The target is Profilin-P from Physarum polycephalum, a member of the profilin family of small actin-binding proteins. The site considered here spans several strands and their neighbouring helices, and mixes nonpolar side chains with charged ones.

Target sequence: SWQTYVDEQLVGTGQLDGAIIIGLDGNSWASKNLTLKAGEGQAIAALFKTPANVFASGITINGIKYMGIKGDSRSIYGKKGATGVATVITGQCILIGYYNEKQQPGNAALVVEKLADYLIENGY

Starting binder, an 89-residue minibinder: SKTIEEIEIRKGFVKEVLRQHKSILKQLEEEREAVGRVDPDIELKIRIVKKVIRSFKETLRTVKRMLREKKAEEGVAFEEDPEDLRLLQ

Backbone model:
Amino acid sequence: SWQTYVDEQLVGTGQLDGAIIIGLDGNSWASKNLTLKAGEGQAIAALFKTPANVFASGITINGIKYMGIKGDSRSIYGKKGATGVATVITGQCILIGYYNEKQQPGNAALVVEKLADYLIENGY
Amino acid sequence: SKTIEEIEIRKGFVKEVLRQHKSILKQLEEEREAVGRVDPDIELKIRIVKKVIRSFKETLRTVKRMLREKKAEEGVAFEEDPEDLRLLQ
């Protein structure tokens, strides 16, 4: 199930402190330790249509604005101090991972990118 | 300027991710050698890490171009960082 992916393949790896999977319409499918405020899911989905906008707007999750670091058709990364978010789009959904100051951004990226490729390979 | 500072922060983060992934790749390659056979899970991880490295190299090139252009616009000298060349190999 989608919740099993969040629990085991995202947060359960220890490389993310929270995670959400949203549909391309911006609605949450599953989450753990991370929530979206009204409109944020839709705004994140819209960023993937014009990803360079992240450099000006940032990416906002749970009311927290992250500085846009990287934005392309596949992934959007944001940073706030030692914390940050890694987001990757698939054919049917967007994976969102949050890492805290005790976690490594590179490991967080690998976890999210790996699940994204797995989902894409299985038609998602 | 503030804009230059922001681009420098982006560059620093991109380089941090590249360093981490190159280290992860080295560890995976050592693990593959130690196993002594083709392990599909190890091969998948290596492929993904290489893909992420390639993506962040592209981002580093873009951020460096942005930095060079902004510094030129403000009359600030652009100083080549030797680590950038190593990370882009």

Initially, binder helix 1 lies against target Phe55, Met67, Ile69, Lys79 and Pro105, while helix 2 meets target Lys70, Tyr77 and the helical stretch from Leu110 to Asp117. All structures and binding effects described here are computed, and none is an experimental measurement. Each step edits the parent sequence, meaning the best design so far, and is compared with it.

Step 1, R10M/F13D, leaves predicted binding essentially unchanged. In binder helix 1, Met10 gives up arginine's hydrogen bonds to the backbone of target Phe55 and Gly68 and rests on target Met67. Asp13 trades broad aromatic packing for a salt bridge to target Lys79, which binder Glu16 also engages. These gains may offset the losses, and the parent sequence stays.

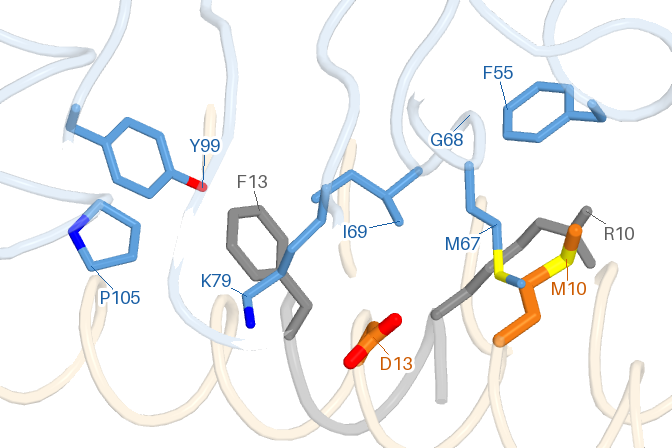
R10M/F13D near target Phe55, Met67 and Lys79, with old side chains gray, new ones orange and target residues blue. In every panel, a dashed line is a polar contact in that particular model; the description keeps to bonds found in a majority of the models.

In step 2, R10H greatly reduces predicted binding. The binder can no longer be placed reliably. Histidine may be too short and rigid to reach the target backbone as Arg10 does, or to pack as a flexible side chain could.

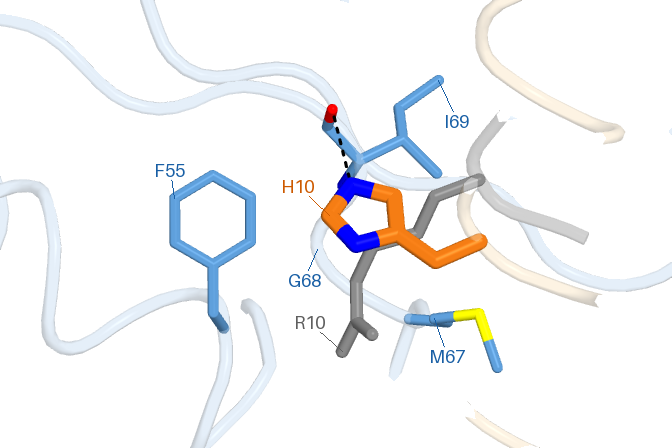
R10H beside target Phe55, Met67, Gly68 and Ile69.

With K51E/F56Y in step 3, predicted binding is sharply reduced. In the parent's helix 2, Lys51 pairs with target Asp117, and Phe56 lies against target Lys70 and Tyr77. Charge reversal or the added hydroxyl could be responsible, but the variant has no dependable pose to distinguish them.

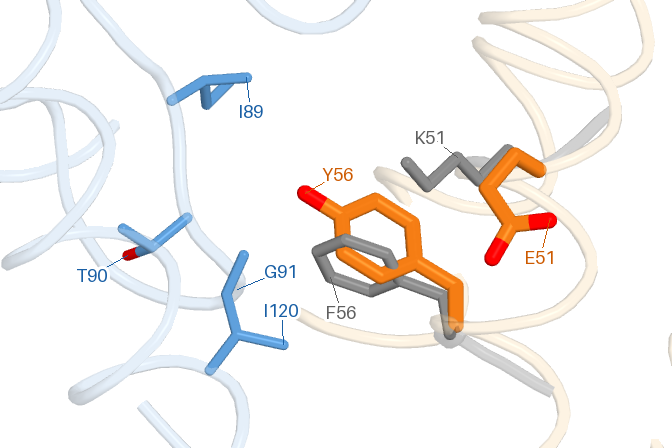
K51E/F56Y with target Ile89, Thr90, Gly91 and Ile120, the old binder superposed on the new pose.

Step 4 introduces I48W/K51Y, and predicted binding is greatly reduced. Aromatic rings replace binder Ile48, which sits against target Leu110 and Lys114, and the salt-bridging Lys51. Crowding is plausible, although the binding geometry is too uncertain to show it.

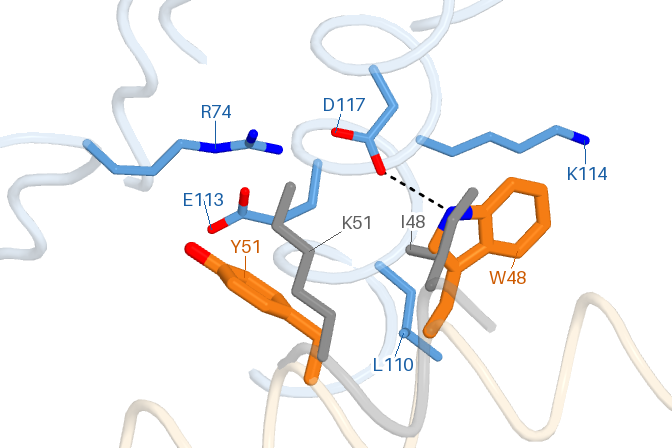
I48W/K51Y near target Leu110, Lys114 and Asp117.

T59G, in step 5, strongly reduces predicted binding. Glycine removes the binder side chain that touches target Lys70 and may also loosen helix 2, since it favors helices poorly. No reliable placement emerges.

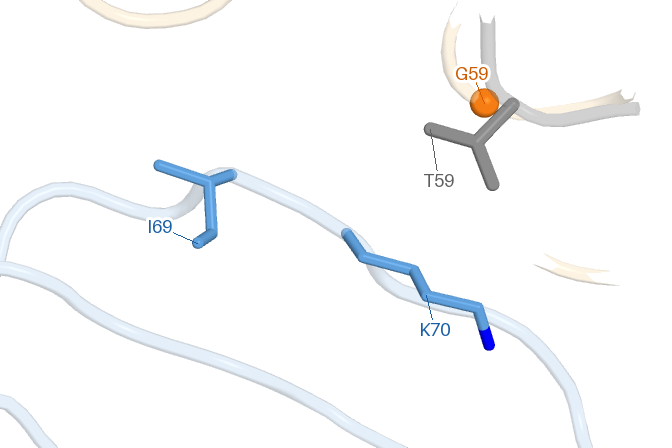
T59G beside target Ile69 and Lys70.

Step 6 applies I9E/R10Q, and predicted binding is slightly improved. Binder Gln10 keeps the backbone hydrogen bonds to target Phe55 and Gly68 using a neutral amide, and Glu9 still touches target Met67. Binder Lys2 gains a bond to the target Phe55 backbone, while Phe13 moves toward target Met67 and Gly81. Both edits enter the parent sequence.

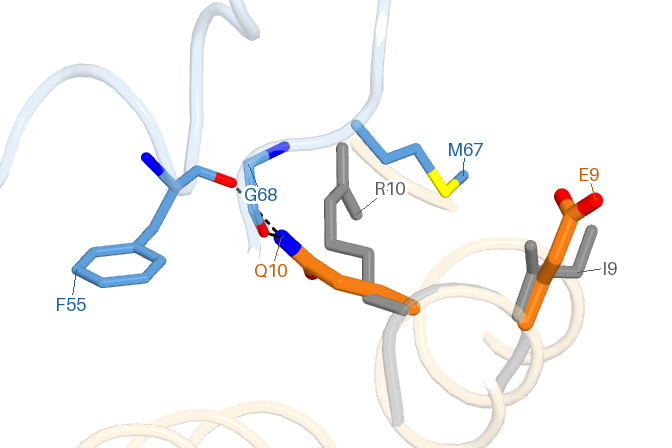
I9E/R10Q with target Phe55, Met67 and Gly68, the old binder superposed on the new pose.

After H21N/K45I in step 7, predicted binding is greatly reduced. Binder Asn21 bonds to the backbone of target Gly106, but Ile45 loses lysine's contact with target Leu110 and only grazes target Lys114. The binder shifts, and its Lys2 and Gln10 change backbone partners. A new bond and relief of a like-charge pairing apparently do not compensate.

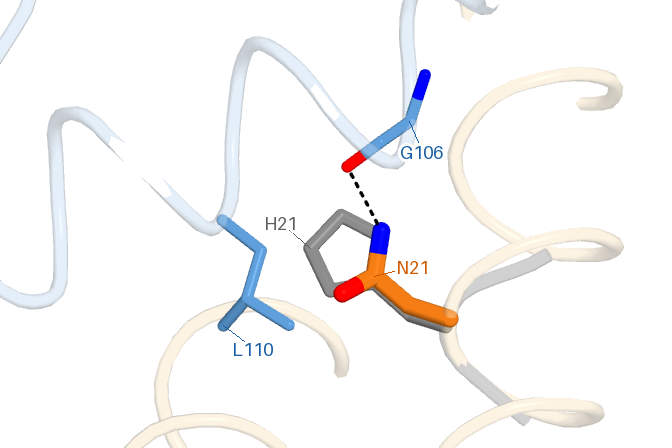
H21N with target Gly106 and Leu110, the old binder superposed on the new pose.

Step 8, Q10M/F13Y, reduces predicted binding by a wide margin. Binder Tyr13 gains a hydrogen bond to target Tyr99, but Met10 cannot make glutamine's backbone bonds. Binder Val14 and Val17 also leave target Ile69, and Glu16 parts from target Lys79. Because Met10 is tolerated in step 1, the cost may lie in this wider rearrangement.

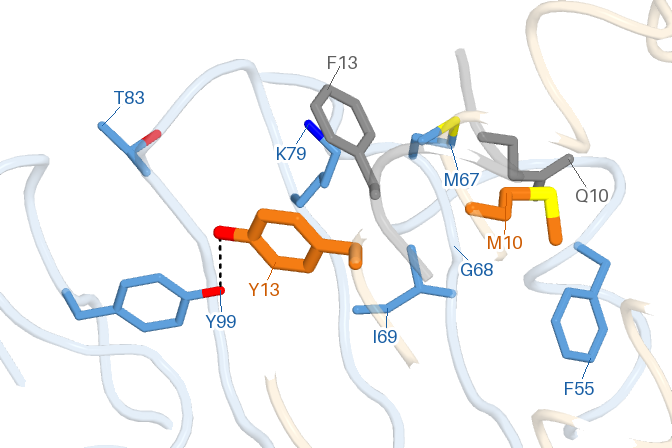
Q10M/F13Y near target Phe55, Met67, Lys79 and Tyr99.

The reversion Q10R in step 9 reduces predicted binding. Binder Arg10 makes the same backbone bonds as glutamine, yet Lys2 loses its bond to target Phe55, and Phe13 leaves target Met67 and Gly81. This isolates a preference for glutamine alongside binder Glu9, perhaps because its smaller size accommodates those neighbouring contacts.

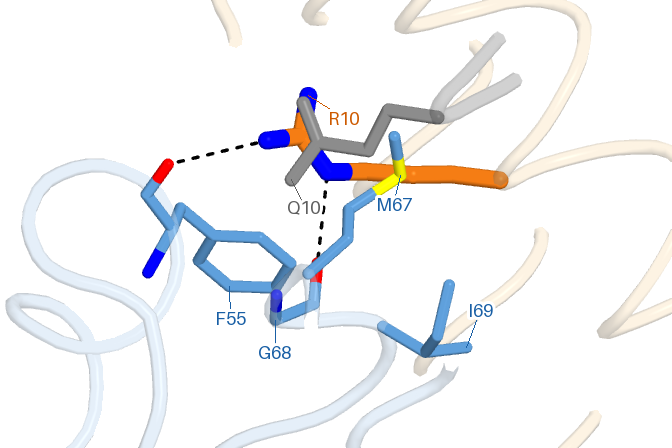
Q10R beside target Phe55, Met67, Gly68 and Ile69.

In step 10, H21S/L44S, predicted binding is reduced. Binder Ser21 scarcely reaches target Gly106, and Ser44 loses leucine's packing against target Lys114. Binder Gln10 also exchanges its backbone partners for target Ile69. The serines may be too small to brace the binder against the target helix, though their effects are not separated.

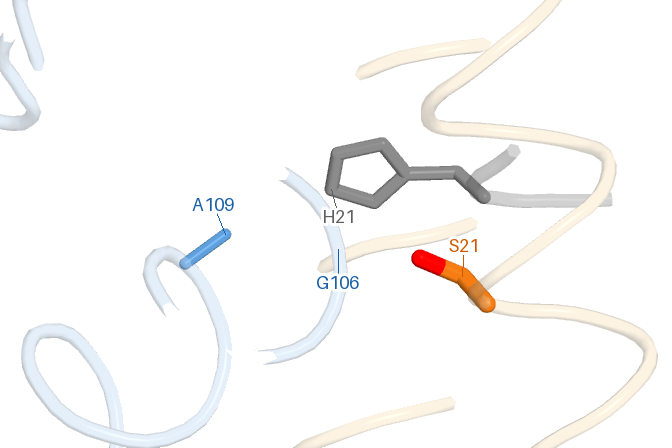
H21S near target Gly106 and Ala109.

Step 11 makes the edit F56L, which clearly improves predicted binding. The binder's phenylalanine lies against target Ile69, Lys70 and Tyr77, whereas leucine only brushes the first two. Binder Val52 now reaches target Tyr77, suggesting that less bulk lets helix 2 seat better. Leu56 is carried forward.

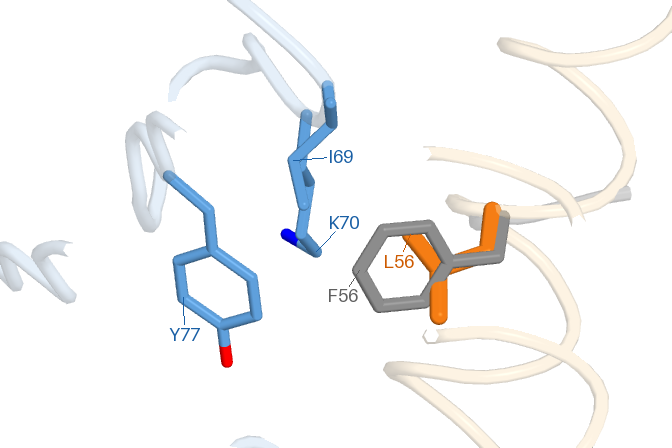
F56L beside target Ile69, Lys70 and Tyr77.

K51R in step 12 leaves predicted binding about unchanged. Binder Lys51 has no stable target partner in this parent, while arginine forms salt bridges with target Glu113 and Asp117. Repulsion from nearby target Arg74 may cancel the benefit, and the parent sequence is retained.

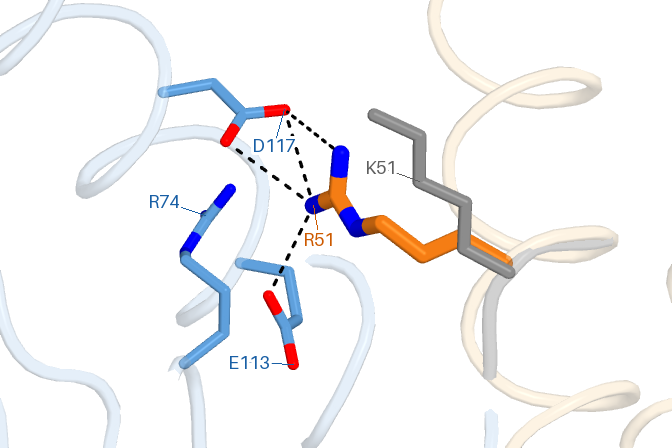
K51R among target Arg74, Glu113 and Asp117.

Step 13 combines I24L/K51R, and predicted binding is slightly improved. Binder Arg51 makes the same salt bridges, and Leu24, like isoleucine, touches target Gly106 and Asn107. Binder Gln20 loses its bond to target Gln104. Comparison with step 12 points to Leu24, alone or together with Arg51, but the contacts do not explain why. Both edits are kept.

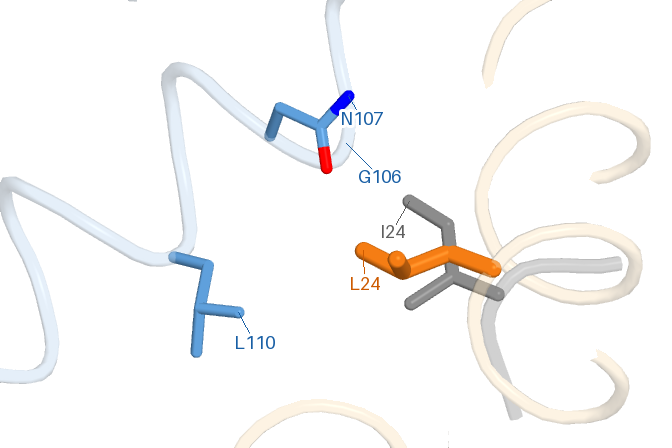
I24L near target Gly106, Asn107 and Leu110.

With Q10L/H21E in step 14, predicted binding is effectively unchanged. Binder Leu10 packs against target Met67 and Ile69 without the backbone bonds, and Glu21 maintains the contact with target Gly106. Nonpolar packing may therefore substitute for hydrogen bonding in this setting. Neither edit is adopted.

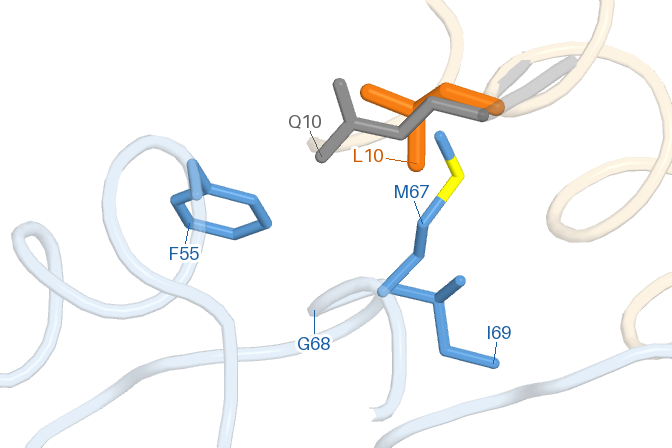
Q10L beside target Phe55, Met67, Gly68 and Ile69.

In step 15, T59S slightly improves predicted binding. Binder Ser59 preserves the hydrogen bond to the backbone of target Ile69 and the contact with target Phe55. Losing a methyl group may allow a closer fit, since binder Thr62 and Val63 now reach target Phe55 and Leu56 settles against target Lys70. Ser59 joins the parent sequence.

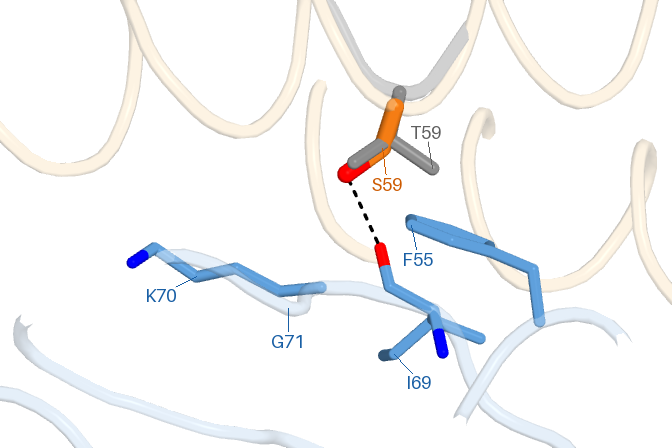
T59S near target Phe55, Ile69 and Lys70.

Step 16, V14I, leaves predicted binding much as it was. Either binder residue rests on target Ile69, and the extra carbon finds no new partner. Valine stays.

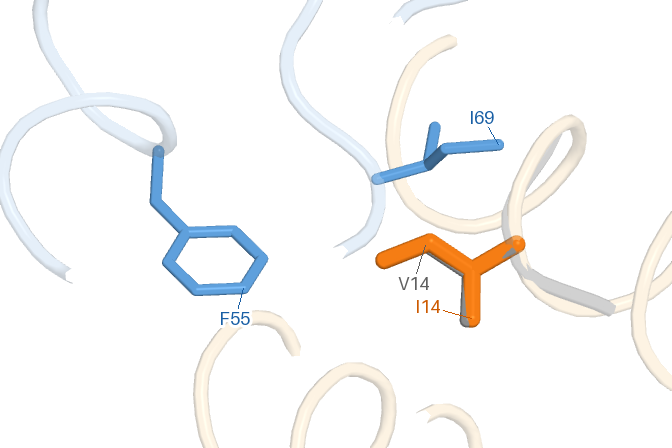
V14I beside target Phe55 and Ile69.

Following S55Q in step 17, predicted binding is roughly unchanged. Binder Ser55 hydrogen-bonds to target Lys70 and Asp72, whereas the longer glutamine keeps the first bond and merely touches Asp72. Small packing gains in helix 1 may balance this loss, and serine is retained.

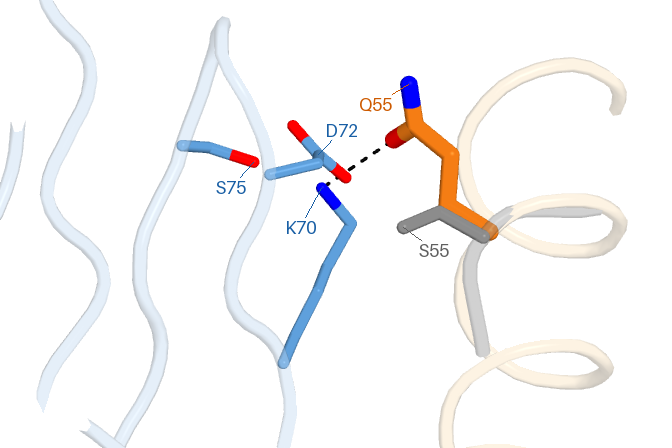
S55Q near target Lys70, Asp72 and Ser75.

The best design overall comes from step 15 and carries I9E/R10Q/I24L/K51R/F56L/T59S. Its predicted binding is greatly improved over the start, and its interface is modelled with confidence.

Final sequence: SKTIEEIEEQKGFVKEVLRQHKSLLKQLEEEREAVGRVDPDIELKIRIVKRVIRSLKESLRTVKRMLREKKAEEGVAFEEDPEDLRLLQ

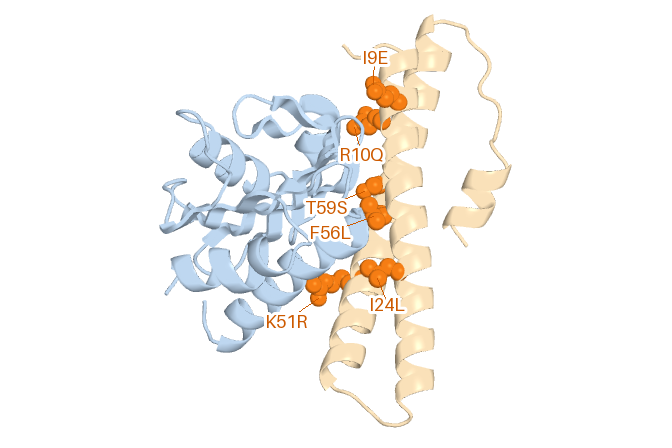
The whole final complex, with the target pale blue, the binder pale orange and side chains that differ from the start as orange spheres.

Taken together, the predictions favor two binder helices that combine nonpolar packing with hydrogen bonds to the target backbone. Binder Lys2 and Gln10 engage the backbone around target Phe55 and Gly68. Glutamine is preferred to arginine at binder position 10, although leucine or methionine is tolerated in some combinations. Further along helix 1, Phe13, Val14 and Val17 cover the patch around target Met67 and Ile69, Glu16 pairs with target Lys79, and Gln20, His21 and Leu24 surround target Gly106.

On binder helix 2, the favored design sets aliphatic Leu44, Ile48 and Val49 against the patch formed by target Leu110 and Lys114, and a positive residue at position 51 near target Glu113 and Asp117. Facing the target strand around Lys70, the predictions favor modest size, with leucine at binder position 56 and a small hydroxyl-bearing serine at 59. They disfavor His10 and Gly59 in the binder individually, and K51E/F56Y, I48W/K51Y, H21N/K45I, Q10M/F13Y and H21S/L44S as pairs. An added hydrogen bond or salt bridge is not enough by itself, and each side chain is best judged by how it lets its neighbours meet the target.